# A two-helix minibinder against endopeptidase La

The starting design is a 68-residue helical hairpin lying along a mostly helical surface of endopeptidase La from a Gammaproteobacteria bacterium. Both structures and effects on binding come from computational prediction, not measurement.

Target: MKAIQKELGEMEDGSNELDELQQKIEEVGMSKEAREKADAELKKLRMMSPMSAEATVVRNYIDWLVQVPWKKRSVYRKTYVKQKKYWKQITMAL

Starting binder: MSKEEFIKILEKNVKEFKNFLDEVKREVKIIKKHSDSESLIRRAENALKEIREDYEEWKAFLEEVKNA

This is the structural model for those sequences.
């Protein structure tokens, strides 16, 4: 799991961190369902105080979700759909 | 392609997806070991559930083809 910024006691505007997380969500090639979940959690985070315990929990969840290899899942999902269509065509031709 | 050839392709895909599912399981185990947050653990387990459901679909499809 990628590290969250470790400096304690430093009050920074969280907007750069949130923009970086949003960019990571877009880059990792999540499924539509996973992206919708990540976007919903990011929206919640934008409304929180950056120092709250809840914001920390949400941030950790987004980091974990970003690290799951969603590009691989997308490839496997496309293959599954293609092979189901092939099989359906074969069985209907009988 | 023959039914037997198609089954071999599906078996390879199921095996590759199982390896992927196992990677996700390892990440969830790390989260559960290092976090006190019930909310984070629950969210991680829900994401694993989605990927496990994909795996079950693959297995069911393979069995459908084998039994046809």

At one end, binder Phe6 and Phe61 pack around target Gln83 and Trp87. In the middle, binder Phe17, Phe20 and Trp58 meet target Tyr76 and Tyr80, beside salt bridges to target Arg73 and Arg77. The hairpin's turn lies near target Tyr61 and Trp64. Each step changes the parent sequence, the best binder so far.

## Step 1: Phe20→Gln, Ala44→Gln, Phe61→Asp

Phe20 packs against target Pro69, Arg73 and Tyr76, Ala44 against target Trp64, and Phe61 against target Tyr80, Gln83, Lys84 and Trp87. In predicted binding, these changes make the binder far inferior to the parent sequence. No reliable complex emerges, plausibly because polar groups replace nonpolar packing along the interface.

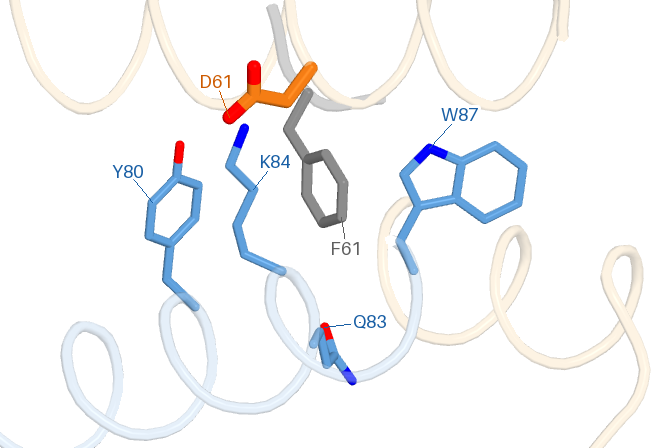
Phe61→Asp, overlaid on the earlier pose, near target Tyr80, Gln83, Lys84 and Trp87 (old side chain gray, new orange, target blue). Only one of the repeated predictions is pictured each time, with dashes for its possible hydrogen bonds; only those that persist from model to model count as bonds in the text.

## Step 2: Glu16→Tyr, Phe17→Trp, Ile51→Trp

Glu16 grazes target Tyr76, Phe17 rests on it, and Ile51 skims target Val68 and Arg73. The variant's predicted engagement with the target fades sharply. Its placement is uncertain; the larger rings may crowd the interface.

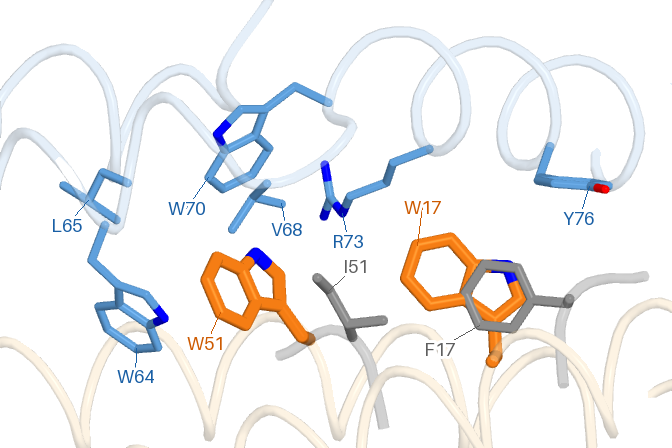
Ile51→Trp and Phe17→Trp near target Trp64, Val68, Arg73 and Tyr76.

## Step 3: Phe20→Tyr, Ile30→Ser, Arg43→Pro

Phe20 lies on target Pro69, Arg73 and Tyr76, and Ile30 has no lasting contact. Arg43 touches target Tyr61 and pairs with target Glu41, close to the like-charged Lys44. Given these changes, the binder is expected to bind far better, and all three carry forward.

Tyr20 keeps the ring's packing, adds target Lys72, and hydrogen-bonds to the target backbone at Pro69 and Arg73. Ser30 meets target Trp64, and Pro43 sits on target Glu33, Ala34 and Lys37. Binder Glu23 and Val24 now reach target Pro69, and binder Glu27 reaches target Gln67, while binder Val28, Ala44 and Ala47 leave target Trp64. New hydrogen bonds and reduced charge repulsion could both help, but the credit cannot be divided.

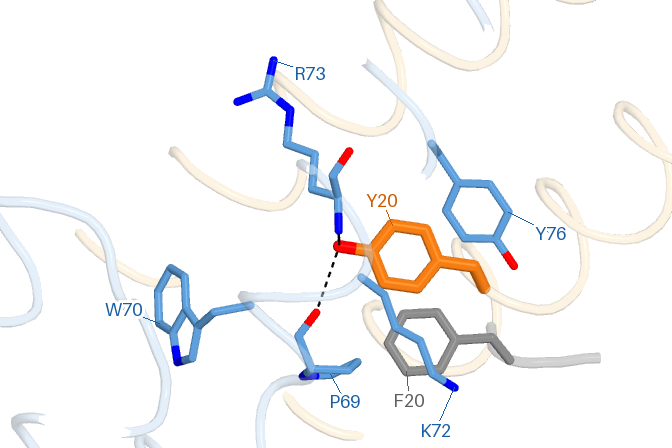
Phe20→Tyr among target Pro69, Trp70, Lys72, Arg73 and Tyr76.

## Step 4: Phe17→Leu, Glu23→Lys, Trp58→Val

Phe17 contacts target Tyr76, Glu23 touches target Pro69 and pairs with target Lys72, and Trp58 covers target Thr79 and Tyr80. This combination is likely a major setback. Leu17 keeps its partner, but Lys23 only brushes target Gln67 and Val58 retains just Tyr80. Charge reversal and reduced packing may both contribute.

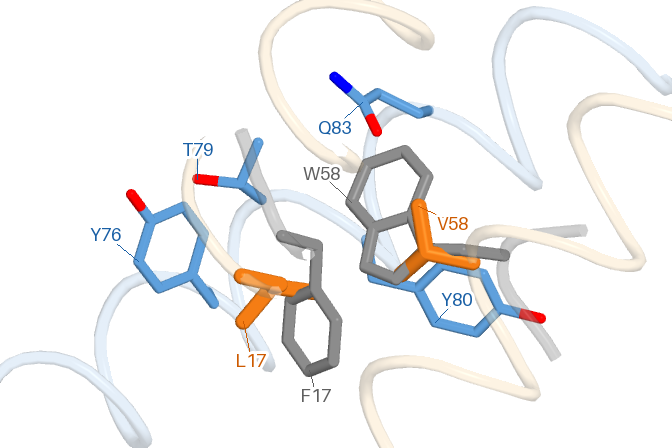
Trp58→Val and Phe17→Leu beside target Tyr76, Thr79, Tyr80 and Gln83.

## Step 5: Trp58→Tyr

Trp58 spans target Thr79 and Tyr80. My read is a large loss in predicted affinity. Tyr58 keeps Tyr80 and hydrogen-bonds to target Gln83 but loses Thr79, and binder Glu64 loses its salt bridge to target Lys84. The hydrogen bond apparently cannot replace the broader indole surface.

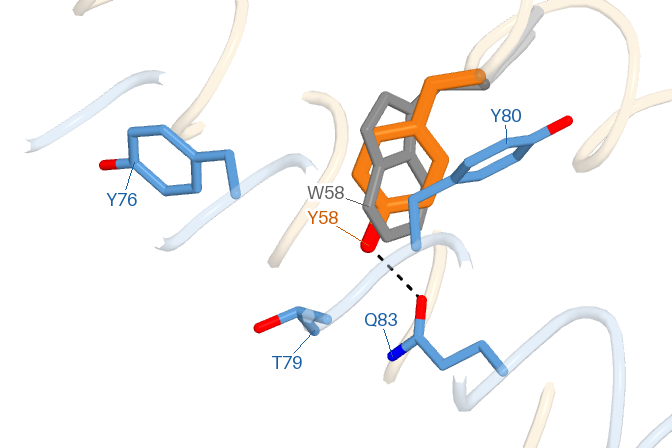
Trp58→Tyr beside target Tyr76, Thr79, Tyr80 and Gln83.

## Step 6: Ala44→Ser

Ala44 has no persistent target contact in the parent sequence. In modelled binding, this change makes the binder superior, and it carries forward. Ser44 only grazes target Leu65, so the contacts do not explain the gain.

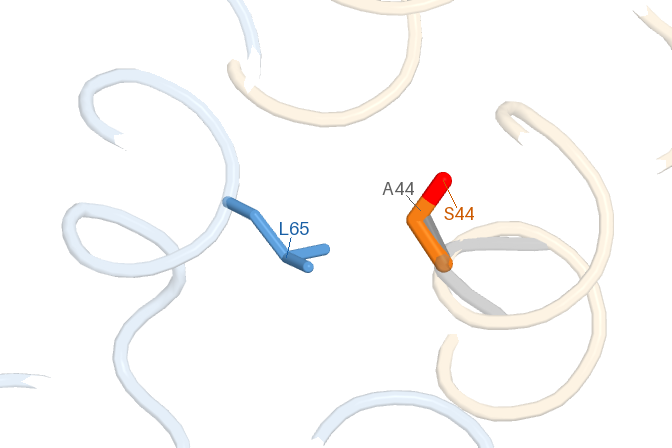
Ala44→Ser next to target Leu65.

## Step 7: Phe6→Met, Leu10→Thr, Glu50→Met

Phe6 packs against target Gln83, Tyr86 and Trp87, Leu10 against Gln83, and Glu50 pairs with target Arg73. Computed engagement weakens greatly. Met6 keeps the same partners, Thr10 hardly reaches Gln83, and Met50 trades the salt bridge for packing on target Ser31, Trp70 and Arg73. The lost charge pair and thinner packing are both plausible causes.

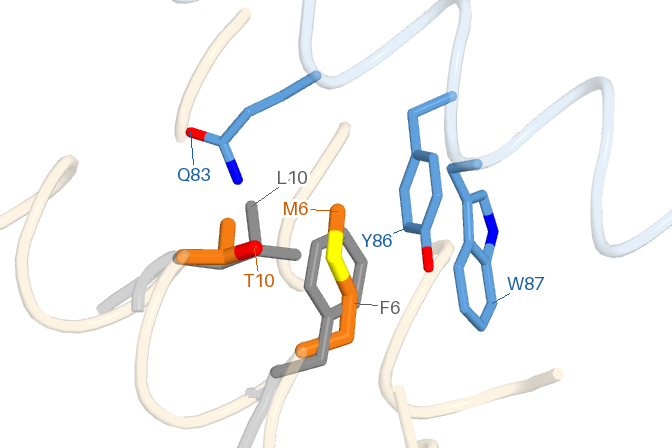
Phe6→Met and Leu10→Thr against target Gln83, Tyr86 and Trp87.

## Step 8: Trp58→Tyr, with Ser44 present

Trp58 still rests on target Thr79 and Tyr80. With tyrosine here, the binder is predicted to bind much worse. Tyr58 again gains a hydrogen bond to target Gln83 and loses Thr79, while binder Tyr20 loses its bond to the target's Arg73 backbone. The repeat supports a preference for the larger ring.

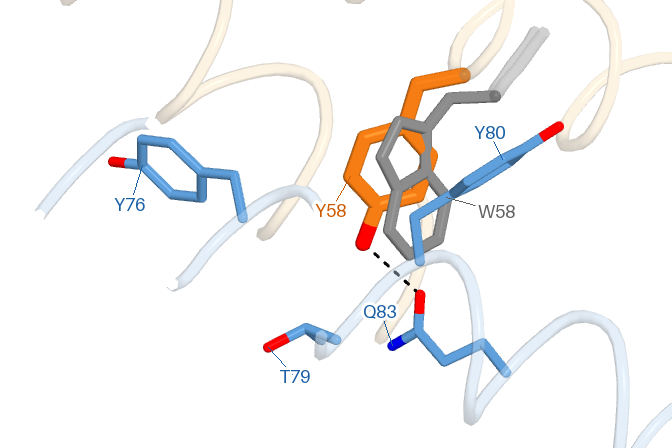
Trp58→Tyr with target Tyr76, Thr79, Tyr80 and Gln83.

## Step 9: Arg42→His

Arg42 lightly touches target Glu33. The change is likely a large setback. His42 makes similarly faint contact, and binder Glu27 leaves target Gln67. Weaker attraction to Glu33 is possible, but the contacts explain little.

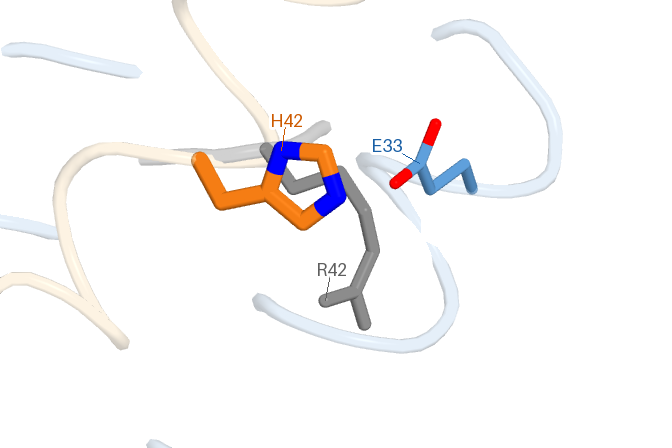
Arg42→His near target Glu33.

## Step 10: Ser39→Glu, Pro43→His, Trp58→Tyr

Ser39 skims target Lys37, Pro43 sits on target Glu33, Ala34 and Lys37, and Trp58 covers target Thr79 and Tyr80. I read this as a steep loss in modelled affinity. No dependable binding mode appears. Tyr58 is already unfavorable alone, so the other changes cannot be judged.

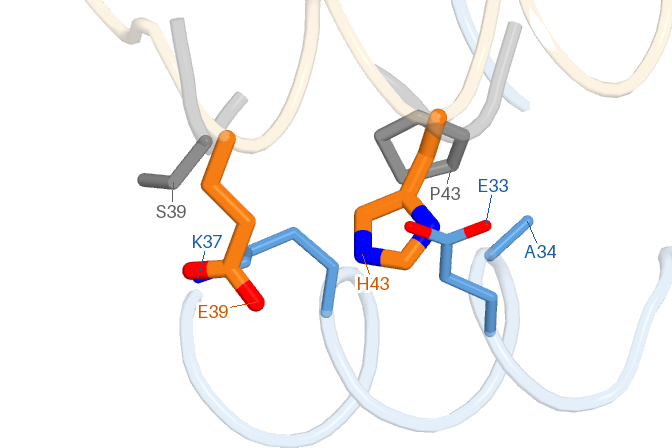
Pro43→His and Ser39→Glu, overlaid on the earlier pose, near target Glu33, Ala34 and Lys37.

## Step 11: Glu64→Phe

Glu64 forms a salt bridge with target Lys84. Phenylalanine leaves the binder far inferior in predicted binding. Phe64 packs on target Trp87 instead, while binder Ile31 and Leu40 lose distant contacts. Aromatic packing seems a poor substitute for this charge pair.

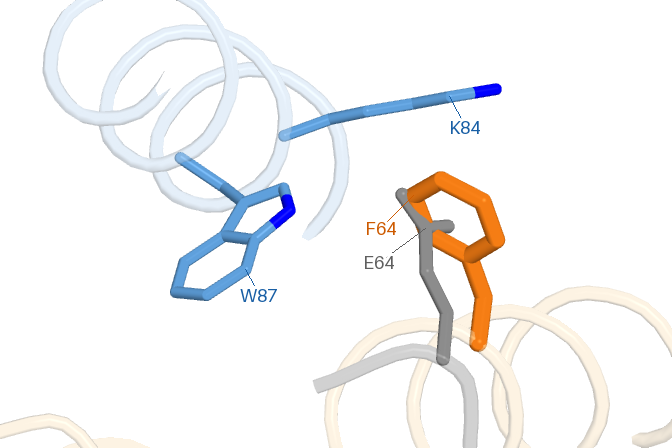
Glu64→Phe near target Lys84 and Trp87.

## Step 12: Phe17→His, Tyr20→Phe, Glu50→Lys

Phe17 rests on target Tyr76, Tyr20 bonds to the target backbone at Pro69 and Arg73, and Glu50 pairs with Arg73. Engagement is expected to drop steeply. The complex cannot be placed reliably, perhaps because the hydroxyl disappears while a positive charge approaches Arg73.

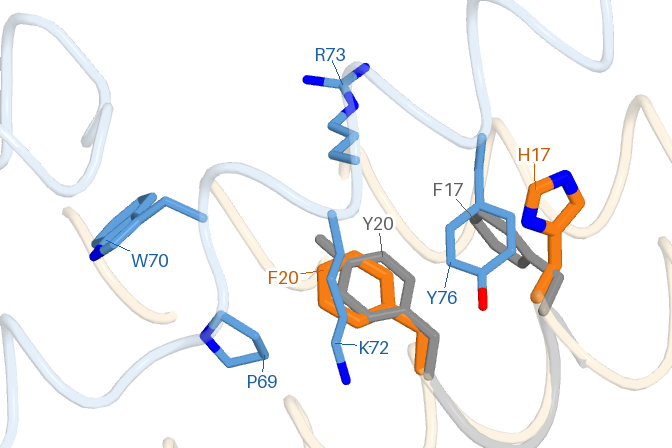
Tyr20→Phe and Phe17→His, overlaid on the earlier pose, near target Pro69, Lys72, Arg73 and Tyr76.

## Step 13: Leu10→Phe, Glu23→Gln, Ser39→His

Leu10 contacts target Gln83, Glu23 meets target Pro69 and Lys72, and Ser39 brushes target Lys37. So changed, the binder is predicted to bind far worse. No trustworthy arrangement emerges; added bulk or the neutralized partner of Lys72 could be responsible.

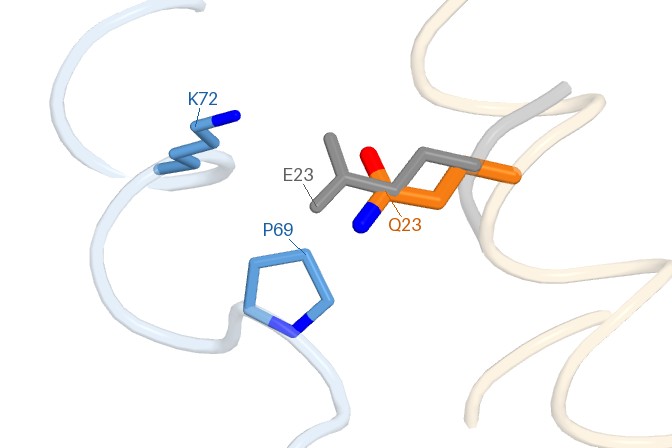
Glu23→Gln beside target Pro69 and Lys72.

## Step 14: Glu27→Asn, Ser35→Asn, Ser44→His

Glu27 packs on target Gln67 and Val68, while Ser35 and Ser44 graze target Tyr61 and Leu65, respectively. The set is likely a severe setback. Asn27 keeps only Val68, Asn35 stays peripheral, and His44 presses on Tyr61 and Leu65. Histidine may be too bulky here, though its effect is not isolated.

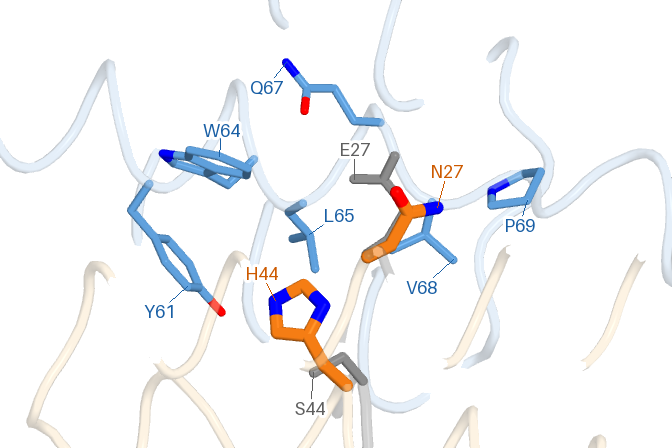
Glu27→Asn and Ser44→His near target Tyr61, Leu65, Gln67 and Val68.

## Step 15: Tyr20→Phe, Glu64→Ile, Ala68→His

Tyr20 hydrogen-bonds to the target backbone, Glu64 pairs with target Lys84, and Ala68 touches target Trp87. My read is a large drop in predicted affinity. Phe20 keeps the packing without the hydrogen bonds, Ile64 merely skims Trp87, and His68 adds target Thr91. The lost polar interactions may outweigh that addition.

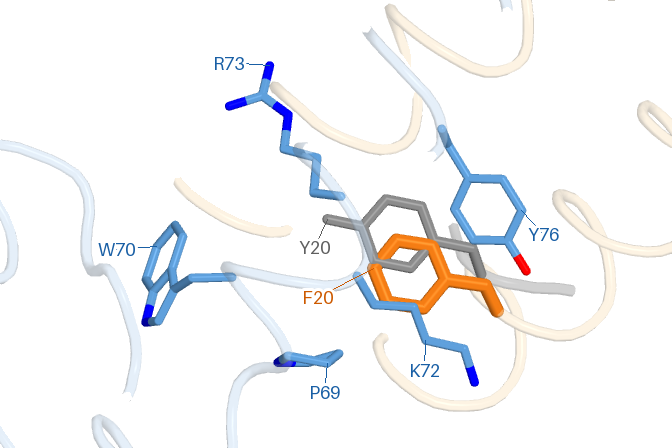
Tyr20→Phe among target Pro69, Trp70, Lys72, Arg73 and Tyr76.

## Step 16: Glu27→Asp, Arg42→Lys, Asp54→Glu

Glu27 lies on target Gln67 and Val68, Arg42 brushes target Glu33, and Asp54 pairs with target Arg73. These changes make computed binding far inferior. Asp27 makes only faint contacts and Lys42 no lasting one, while Glu54 keeps the salt bridge. Binder Glu23 and Val24 leave target Pro69, suggesting that shape matters even with charges conserved.

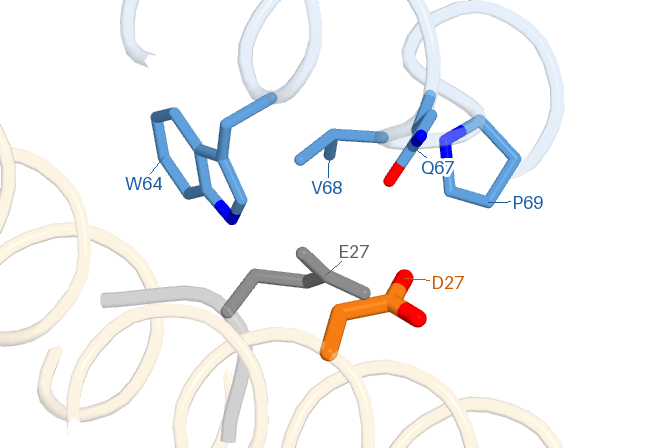
Glu27→Asp near target Trp64, Gln67, Val68 and Pro69.

## Step 17: Phe17→Trp

Phe17 packs against target Tyr76. The variant's modelled engagement fades markedly. Trp17 keeps Tyr76 and adds target Arg73, while binder Leu40 loses target Lys37. The larger ring may disturb the fit, but the contacts give no clear cause.

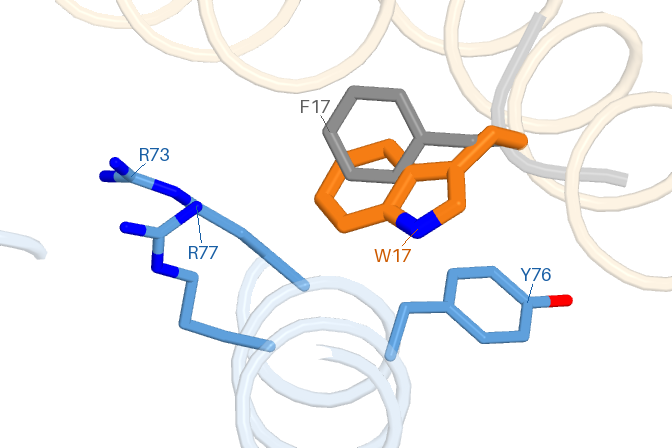
Phe17→Trp beside target Arg73, Tyr76 and Arg77.

## Step 18: Tyr20→Leu

Tyr20 packs among target Pro69, Lys72, Arg73 and Tyr76 and bonds to the backbone there. Given leucine, the binder is expected to bind much worse. Leu20 reaches only Pro69, and binder Glu23 loses its salt bridge to Lys72. The site appears to need the ring's reach, its hydroxyl, or both.

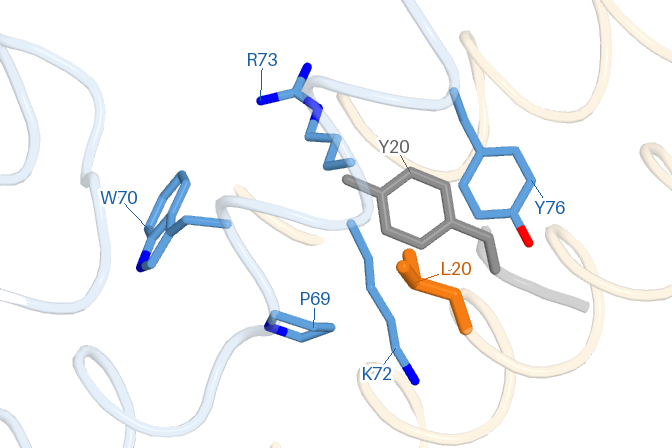
Tyr20→Leu among target Pro69, Trp70, Lys72, Arg73 and Tyr76.

## Step 19: Glu27→Ser

Glu27 contacts target Gln67 and Val68. This change is likely a wash, and the parent sequence stays. Ser27 retains only Val68, suggesting that the Gln67 contact is dispensable and does not by itself explain the earlier losses.

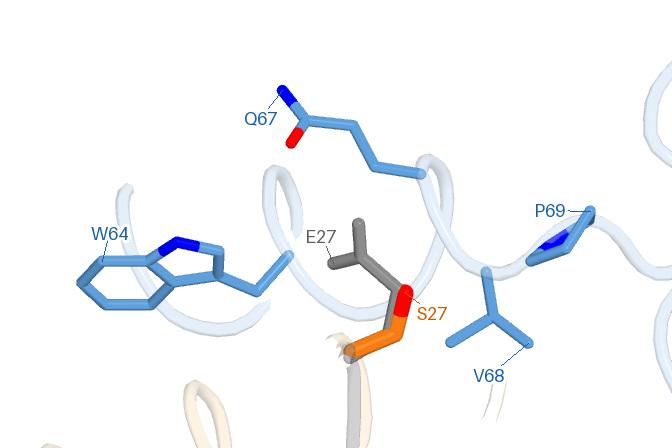
Glu27→Ser near target Trp64, Gln67, Val68 and Pro69.

## The resulting design

The best design comes from step 6 and carries Phe20→Tyr, Ile30→Ser, Arg43→Pro and Ala44→Ser. It is predicted to bind far better than the start, with a confidently modelled interface.

Final binder: MSKEEFIKILEKNVKEFKNYLDEVKREVKSIKKHSDSESLIRPSENALKEIREDYEEWKAFLEEVKNA

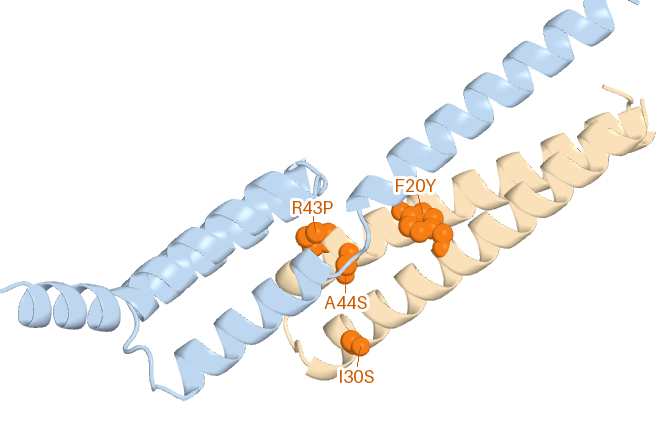
The final complex, with the target pale blue, the binder pale orange and side chains differing from the start as orange spheres.

## What this target wants

The predictions favor aromatic side chains of particular sizes on the binder: Tyr20 reaching the target backbone at Pro69 and Arg73, Phe17 on target Tyr76, and Trp58 across target Thr79 and Tyr80. Binder Phe6 and Phe61 pack around target Gln83 and Trp87, though neither is tested alone.

They also favor acids opposite the target's basic residues: binder Glu23 at Lys72, Glu50 and Asp54 at Arg73, and Glu64 at Lys84, with only the last tested singly. Near the binder's turn, the preferred combination has Arg42, Pro43 and a small Ser44, while position 27 tolerates serine.

The changes to avoid, by these predictions, are shrinking the rings at binder positions 20 and 58, enlarging the one at 17, and trading salt bridges for nonpolar contact.